Side-chain edits in a minibinder against an Alkalibacillus Mov34/MPN/PAD-1 family protein

The surface covered by the binder combined hydrophobic strand and helix residues with tyrosine-bearing loops and scattered charges. It belonged to a Mov34/MPN/PAD-1 family protein from Alkalibacillus, whose sequence here may represent a single domain. All structures and binding effects described below were computed, and none was measured.

Target sequence: MDKSRLVLPERIVKDMVKLAKTELPNECCGVLSGTNLQVTTFWPLVNEAQSPLYYKVSLNEYLKVKDEISRKGEQLIATFHSHPKTRAIPSYTDRFNHPDQTILMLILSLKVTPPELKGYYIEDVHSYVPYPIVINSQ

Starting binder, 86 residues: MSKKEEAKKLLVDLRELLIAMYFVQNEPNPTENDEPPSNPEALKLWKKQKKYITKIAKLLVGEKKVEKYKKKRSVNASKALRKELQ

A model of the two together, with the target as the first chain:
């Protein structure tokens, strides 16, 4: 909860940045899985919207990833998407569409150099707070 | 299985549906209204999650109070139903 921190391997941060840059000018997206707020796996998803402003993923692609997460004995910890041209702050749309309080939202902004990565707890469309991220050397 | 334990299991399924809807919906300009989406994949999921909300509400608060949960946006209904469990 408030005292907990999301632990994120540095290798995954590098993969997220690489994906975000590769997909420019469009948003990239994906999910993070693991156990007990320890992220172990990053799952890139294809943004079928082809938009710099929002993302859309096919149901079949999401279901494949969901099955793989389950097969690894992991749980979904966070959603991830990039902001090519805006800060790492959840938009109204991001907050409105957020699926559940038990899932964190990670946003990587390419507006600034170096890229800015932020995590958020989304309580509802009107209420969100920064969530601490610890990046370890793994 | 007790009504609360069954409701807990259904809430897990509902959470999975909400996450799937999050990725499938194309919602650049969302509204606060609970309206069925036009995207066929999203509509299918939307209908399914409403059935889960209905069943969970019947288990936790009884048939007479179901309509207030069905009228809520699905994320809000899920949140309210989890509060019924503590």
């Amino acid at each position: 909860m408030d005292k907990s921190r999301l632990v994120l391997p540095e290798r995954i941060v590098k993969d997220m940045v690489k994906l975000a840059k590769t997909e420019l000018p469009n948003e990239c997206c994906g999910v993070l899985s693991g156990t007990n707020l320890q992220v172990t796996t990053f799952w890139p998803l294809v943004n079928e919207a082809q938009s710099p402003l929002y993302y859309k993923v096919s149901l079949n692609e999401y279901l494949k990833v969901k099955d793989e997460i389950s097969r690894k004995g992991e749980q979904l910890i966070a959603t991830f998407h990039s902001h090519p041209k805006t800060r790492a702050i959840p938009s109204y749309t991001d907050r409105f569409n957020h699926p559940d309080q038990t899932i964190l939202m990670l946003i990587l902004s390419l507006k600034v150099t170096p890229p800015e990565l932020k995590g958020y707890y989304i309580e509802d469309v009107h209420s969100y707070v920064p969530y601490p991220i610890v990046i370890n050397s793994q | 299985m007790s009504k609360k334990e069954e409701a807990k299991k259904l809430l897990v399924d509902l959470r999975e549906l909400l996450i799937a809807m999050y990725f499938v919906q194309n919602e650049p300009n969302p509204t606060e209204n609970d309206e069925p989406p036009s995207n066929p994949e999203a509509l299918k999921l939307w209908k399914k999650q409403k059935k889960y909300i209905t069943k969970i509400a019947k288990l936790l608060v009884g048939e007479k109070k179901v309509e207030k949960y069905k009228k809520k946006r699905s994320v809000n209904a899920s949140k309210a139903l989890r509060k019924e469990l503590q």

In the starting model, the binder's first helix laid Ile19, Ala20 and Phe23 against target Tyr62. Binder Phe23 also reached target Val31, Leu45, Tyr55 and Val57, while binder Arg15 and Glu16 met target Asp100 and Lys66, respectively. The following binder loop passed over target Tyr54, Tyr92, Thr93 and Phe96, and the fourth helix touched target Pro99, Gln101 and Asp124. Each mutant was made from, and compared with, the working design, meaning the best design up to that point.

For E27D, the predicted outcome was a large loss of affinity. Binder Glu27, in the loop after the first helix, had only grazed target Thr93 and Asn97, and the aspartate mutant could not be placed reliably on the target. The edit kept the charge and removed one methylene, and such light contacts did not explain so large an effect.

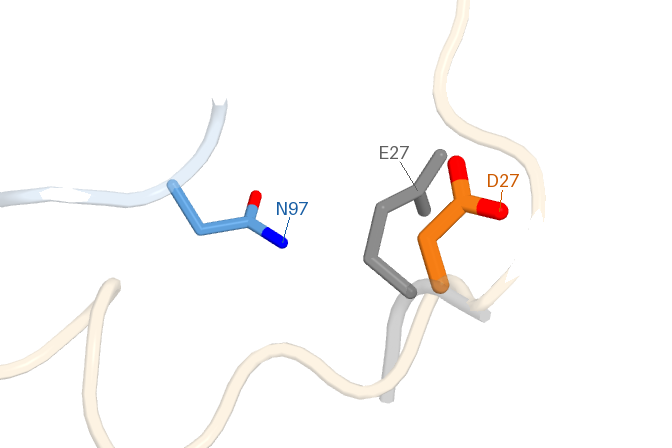
Binder edit E27D near target Asn97, with the old side chain in gray, the new one in orange and target residues in blue. Throughout, dashed lines are the polar contacts of just the one model drawn; the text follows the consensus of the predictions, so the two can differ.

The R82K mutant was predicted to bind much worse. Arg82, in the binder's fourth helix, had lain at the edge of contact with target Asp100, and with lysine no dependable complex emerged. Arginine's longer reach may have mattered near this carboxylate, although the starting model showed no salt bridge between them.

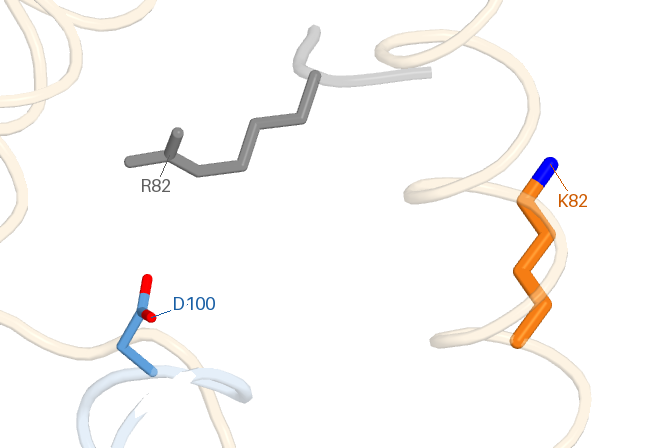
R82K near target Asp100, with the mutant laid onto the earlier design's pose.

With N39Q, modelled binding suffered severely. The binder's loop residue Asn39 had just brushed target Lys56, and lengthening its amide side chain left the binding mode uncertain. No specific interaction accounted for the loss.

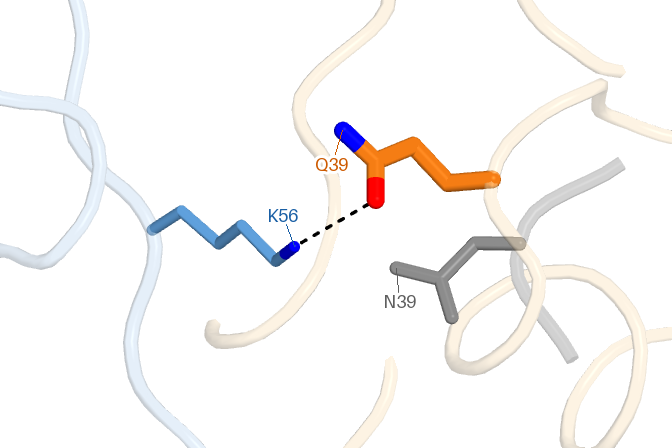
N39Q beside target Lys56.

When introduced into the binder, P30Q greatly impaired predicted binding. Pro30 had packed from its loop against target Tyr92, Thr93 and Phe96, whereas the glutamine mutant had no well-defined position. Proline both restrains a backbone and offers a nonpolar ring to aromatic neighbors, and a flexible, polar side chain probably did neither job.

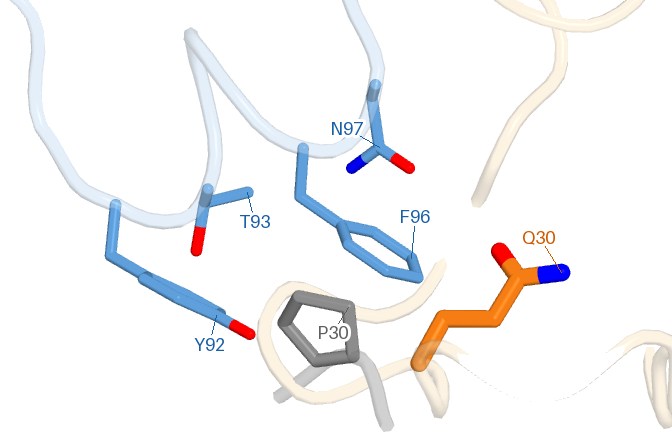
P30Q with target Tyr92, Thr93, Phe96 and Asn97.

For E16T, the computed result was a steep fall in affinity. Binder Glu16 had rested against target Lys66, and no trustworthy complex was obtained with threonine. The edit removed a negative charge beside a lysine and put a beta-branched residue into the first helix, either of which could have been costly.

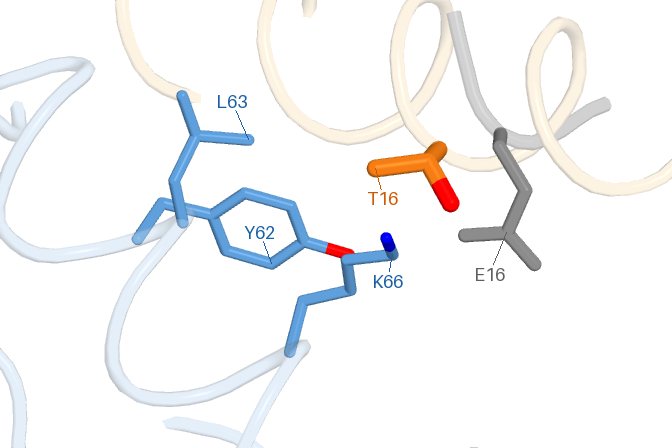
E16T with target Tyr62, Leu63 and Lys66.

The E41S mutant was expected to bind far less well. Glu41, in the binder's second helix, had made only glancing contact with target Ser58 and Leu59, yet the serine mutant could not be positioned with confidence. Those contacts offered little explanation, though the lost charge may have contributed.

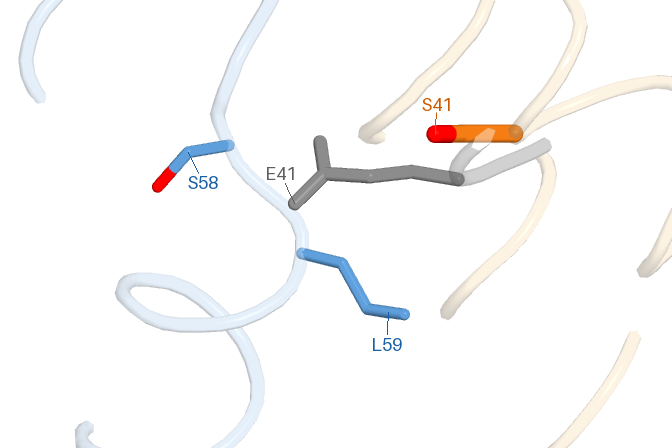
E41S beside target Ser58 and Leu59.

With F23A and P30I together, predicted binding dropped sharply. Binder Phe23 had packed among target Val31, Leu45, Tyr55, Val57 and Tyr62, with a main-chain hydrogen bond to Val57, and binder Pro30 had covered target Tyr92, Thr93 and Phe96. The double mutant gave no credible arrangement. Alanine would leave the hydrophobic site largely empty and isoleucine would lack proline's backbone restraint, but the two effects could not be separated.

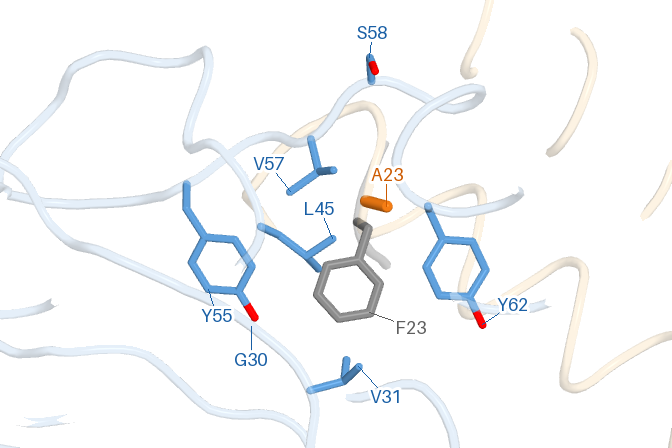
F23A among target Val31, Leu45, Tyr55, Val57 and Tyr62, with the mutant laid onto the earlier design's pose.

Introducing N39G strongly weakened modelled binding. As with glutamine, replacing binder Asn39 left the complex unresolved, despite its minimal contact with target Lys56. Failure with both a longer side chain and none at all suggested that asparagine might support the shape of the binder's loop.

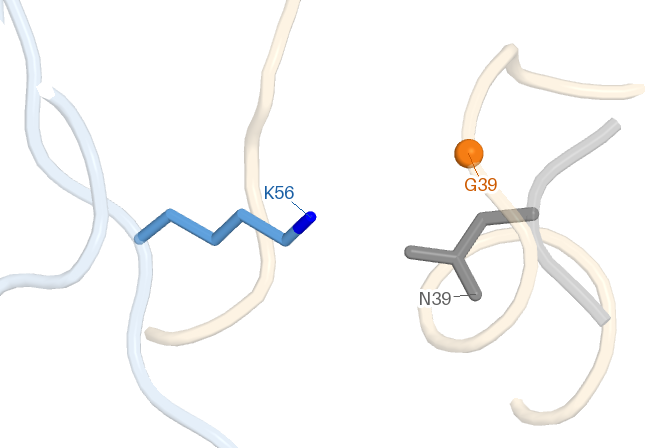
N39G beside target Lys56.

For N26A, a large loss of affinity was predicted. Binder Asn26, just beyond the first helix, had hydrogen-bonded to target Tyr54 and packed against Tyr54 and Lys56. Alanine could not supply that side-chain bond, which plausibly explained why the mutant found no reliable placement. The starting design remained the working design, and its sensitivity even to peripheral edits suggested that its modelled interface was fragile.

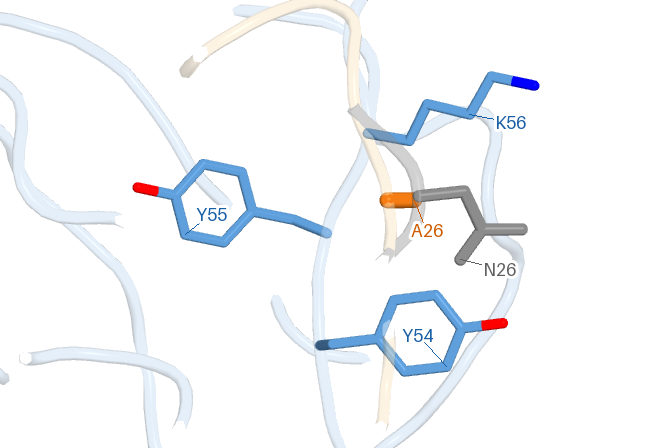
N26A with target Tyr54, Tyr55 and Lys56.

The E16D mutant was predicted to bind the target better. Binder Asp16 packed against target Lys66 as the glutamate had and, unlike threonine, preserved the negative charge. Elsewhere, binder Asn26 gained a hydrogen bond to target Asn97 while losing its packing on Tyr54, and binder Lys79 gained one to the backbone of target Glu123. The shorter acid may have let the binder settle differently. E16D was carried forward.

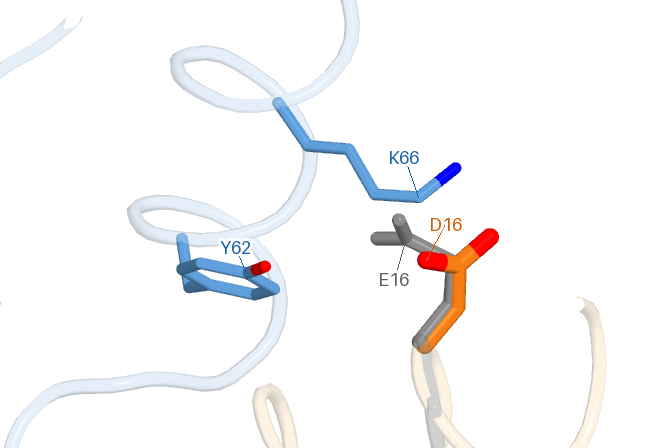
E16D with target Tyr62 and Lys66.

With Y22H, computed binding improved. Tyr22, in the binder's first helix, had hydrogen-bonded to target Tyr55 and packed against Tyr55, Thr79, Asn97, His98 and Pro99. Histidine gave up Thr79 and His98, kept the rest and added a hydrogen bond to the Asn97 backbone, suggesting that a compact polar ring suited this site. Binder Asp16 also formed a salt bridge with target Lys66, and binder Asn26 bonded to the target's Tyr55 backbone, while the Lys79 bond to target Glu123 lapsed. Y22H joined the working design.

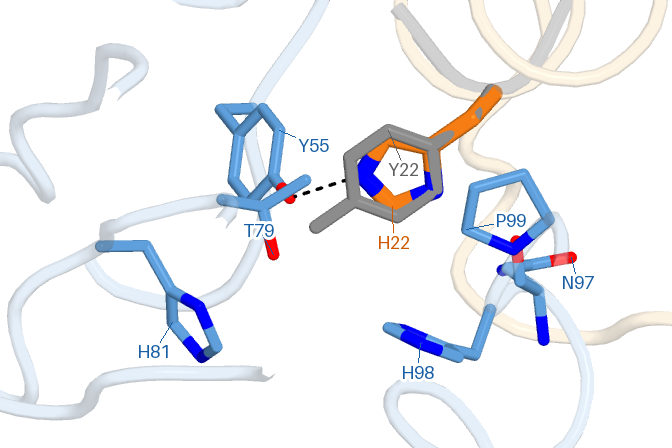
Y22H among target Tyr55, Thr79, His81, Asn97, His98 and Pro99.

Introduced together, R15K and E41D improved predicted binding. Binder Lys15 kept the arginine's packing on target Asp100 and Ile103 and its hydrogen bond to Thr102, but not its salt bridge with Asp100. Binder Asp41 packed on target Leu59, as Glu41 had by this stage, and the salt bridge from binder Asp16 to target Lys66 disappeared. These contacts did not explain the gain, and neither edit could be credited alone. Both were retained.

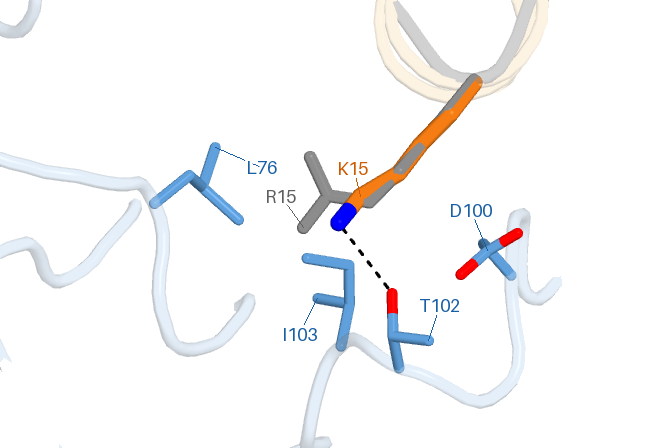
R15K with target Leu76, Asp100, Thr102 and Ile103.

For H22L, the predicted outcome was a large loss of affinity. Binder His22 had hydrogen-bonded to target Tyr55 and the Asn97 backbone while packing on Tyr55 and Pro99, and the leucine mutant had no convincing bound position. Tyrosine and histidine both offered a flat ring able to form hydrogen bonds, so hydrophobic bulk alone was apparently insufficient.

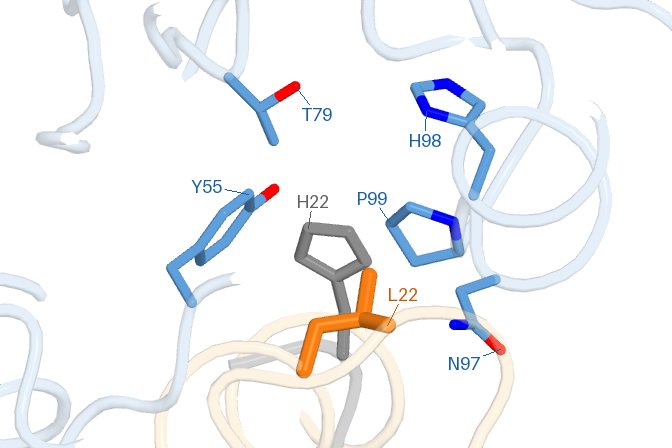
H22L among target Tyr55, Thr79, Asn97, His98 and Pro99, with the mutant laid onto the earlier design's pose.

The K15Y mutant was computed to bind much more weakly. Binder Lys15 had lain against target Asp100 and Ile103 and bonded to Thr102, whereas tyrosine left the placement in doubt. A rigid, neutral ring was probably a poor substitute for a flexible cation beside an aspartate.

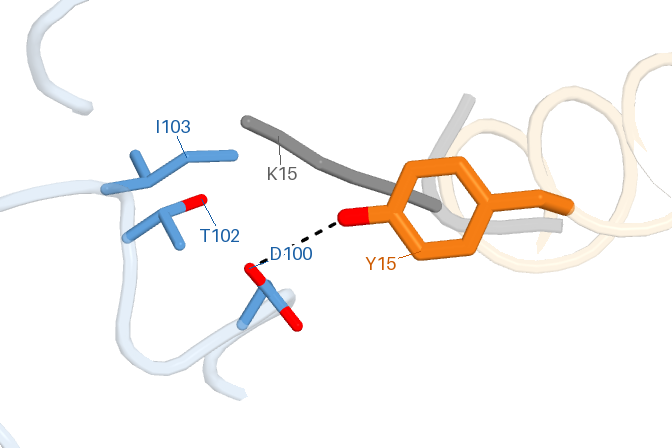
K15Y with target Asp100, Thr102 and Ile103.

With K15E, predicted binding suffered heavily. Binder Glu15 lost the lysine's contacts and placed a negative charge close to target Asp100, making repulsion a likely cause. The salt bridges from binder Glu27 to target Lys56 and from binder Lys79 to target Asp124 were lost, as was binder Val75's packing on target Pro99. New contacts from the binder loop to target Tyr92 and Asn97 did not compensate.

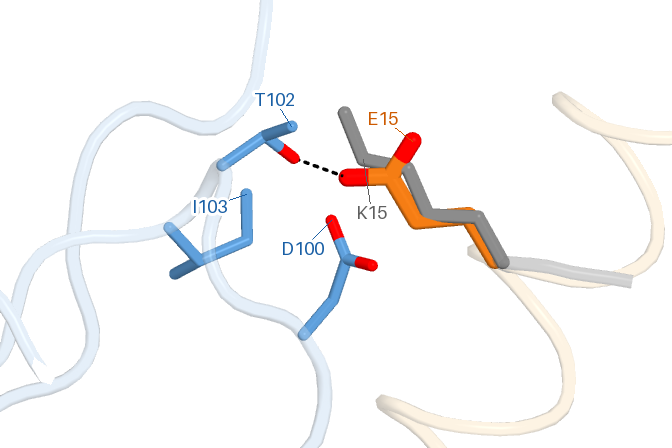
K15E with target Asp100, Thr102 and Ile103.

When combined, E27D and D41F greatly impaired modelled binding. In the working design, binder Glu27 now formed a salt bridge with target Lys56 and a backbone hydrogen bond to Asn97, while binder Asp41 packed on target Leu59. The double mutant yielded no dependable complex. Aspartate may have been too short to reach Lys56, and E27D had already fared badly alone in the starting design, so the phenylalanine's contribution remained unknown.

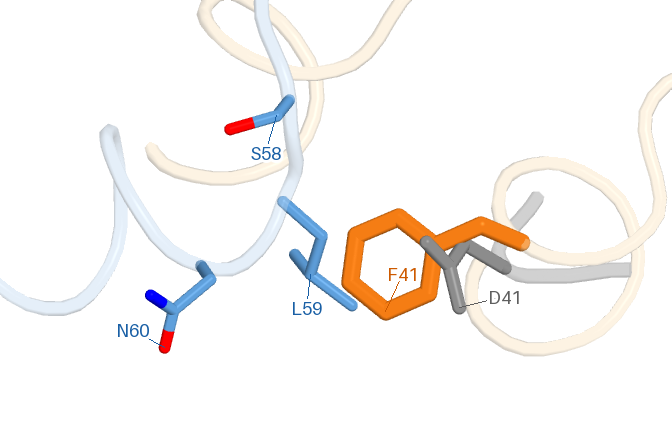
D41F near target Ser58, Leu59 and Asn60, with the mutant laid onto the earlier design's pose.

For the paired reversions H22Y and D41E, the prediction was a large loss of affinity. Binder Tyr22 regained its broader packing, including target Thr79 and His98, but lacked histidine's bond to the Asn97 backbone, and binder Glu41 only skimmed target Ser58, Leu59 and Asn60. The binder loop lost the Asn26 bond to the target's Tyr55 backbone and the Glu27 salt bridge with target Lys56, while gaining contacts with target Asn97 and Tyr92. The result agreed with the earlier preference for histidine, though either reversion could have contributed.

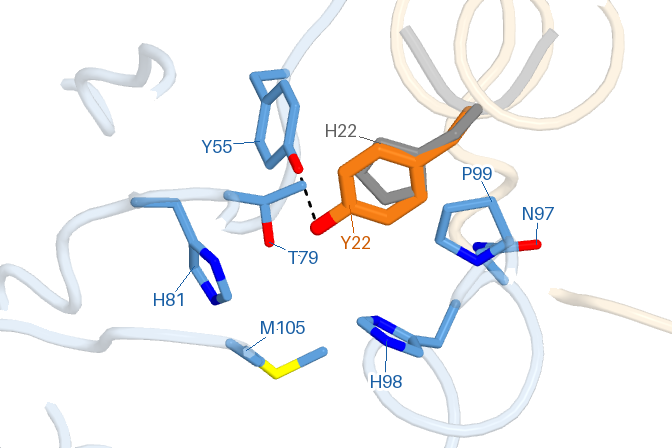
H22Y among target Tyr55, Thr79, His81, Asn97, His98, Pro99 and Met105.

The P28Y mutant was predicted to bind about as well as the working design. Binder Tyr28 preserved the loop proline's packing on target Tyr54 and its backbone hydrogen bond to Thr93, and also reached Leu53. Binder His22 and Asn26 gained packing on target Asn97, but the contacts of binder Phe23 with target Thr79, Asn26 with the Tyr55 backbone and Glu27 with Lys56 were lost. Gains and losses appeared to cancel, and the edit was not kept.

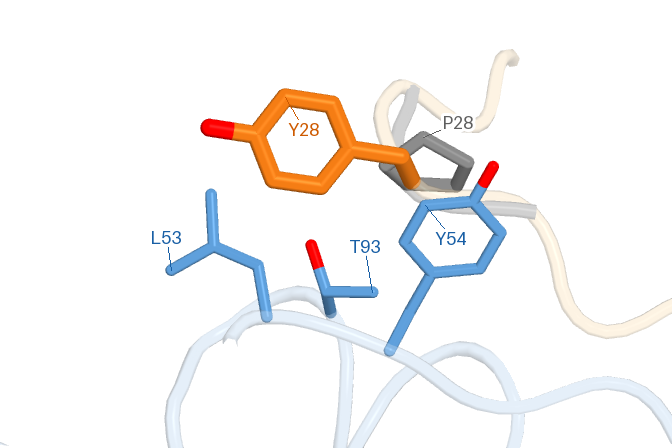
P28Y with target Leu53, Tyr54 and Thr93.

With A20S, computed binding fell steeply. Ala20, in the binder's first helix, had packed against target Tyr62, and the serine mutant could not be located reliably. A hydroxyl was probably unwelcome at this nonpolar contact, and serine also favors helices less than alanine does.

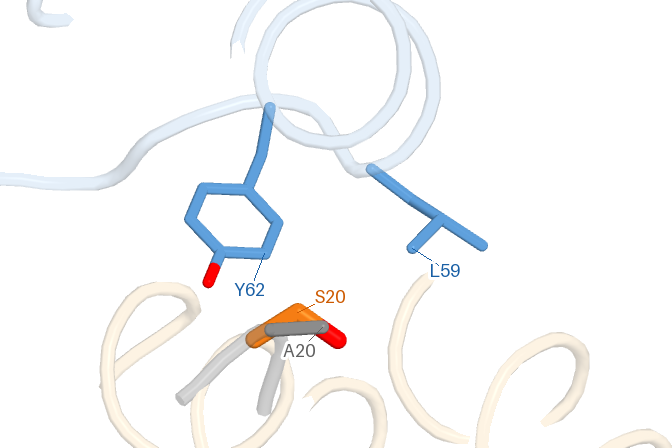
A20S with target Leu59 and Tyr62.

The best design overall carried R15K, E16D, Y22H and E41D. It was predicted to bind far better than the starting design, and its interface was modelled with confidence.

Final binder: MSKKEEAKKLLVDLKDLLIAMHFVQNEPNPTENDEPPSNPDALKLWKKQKKYITKIAKLLVGEKKVEKYKKKRSVNASKALRKELQ

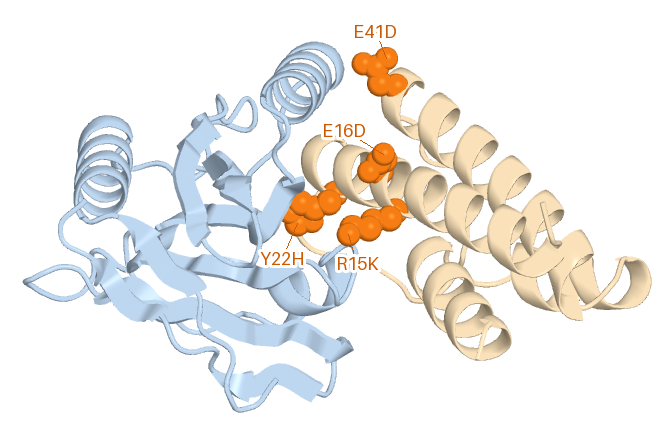
The whole final complex, with the target in pale blue, the binder in pale orange and side chains that differ from the start as orange spheres.

Taken together, the predictions favored a first helix with a nonpolar center and polar flanks. Binder Phe23 occupied the hydrophobic site around target Val31, Leu45, Tyr55, Val57 and Tyr62, although it was never edited alone, and Ile19, Ala20 and Val24 extended that packing. Binder position 22 favored a small hydrogen-bonding ring, histidine, between target Tyr55 and Asn97. Position 15 called for a flexible cation beside target Asp100, and position 16 for an acid, preferably aspartate, beside target Lys66.

Beyond that helix, the models favored keeping binder Asn26 for hydrogen bonds to target Tyr55 and Asn97, Glu27 for its reach to target Lys56, and Pro30 against target Thr93 and Phe96. Binder Lys79 and Arg82 paired with target Asp124 and Asp100 in the final model. Position 28 accepted proline or tyrosine, while aspartate at position 41 was supported only alongside other edits. The predictions argued against an acid or tyrosine at binder position 15, threonine at 16, serine at 20, leucine at 22 and glutamine at 30, and against assuming that lightly contacting residues such as Asn39 could be changed freely.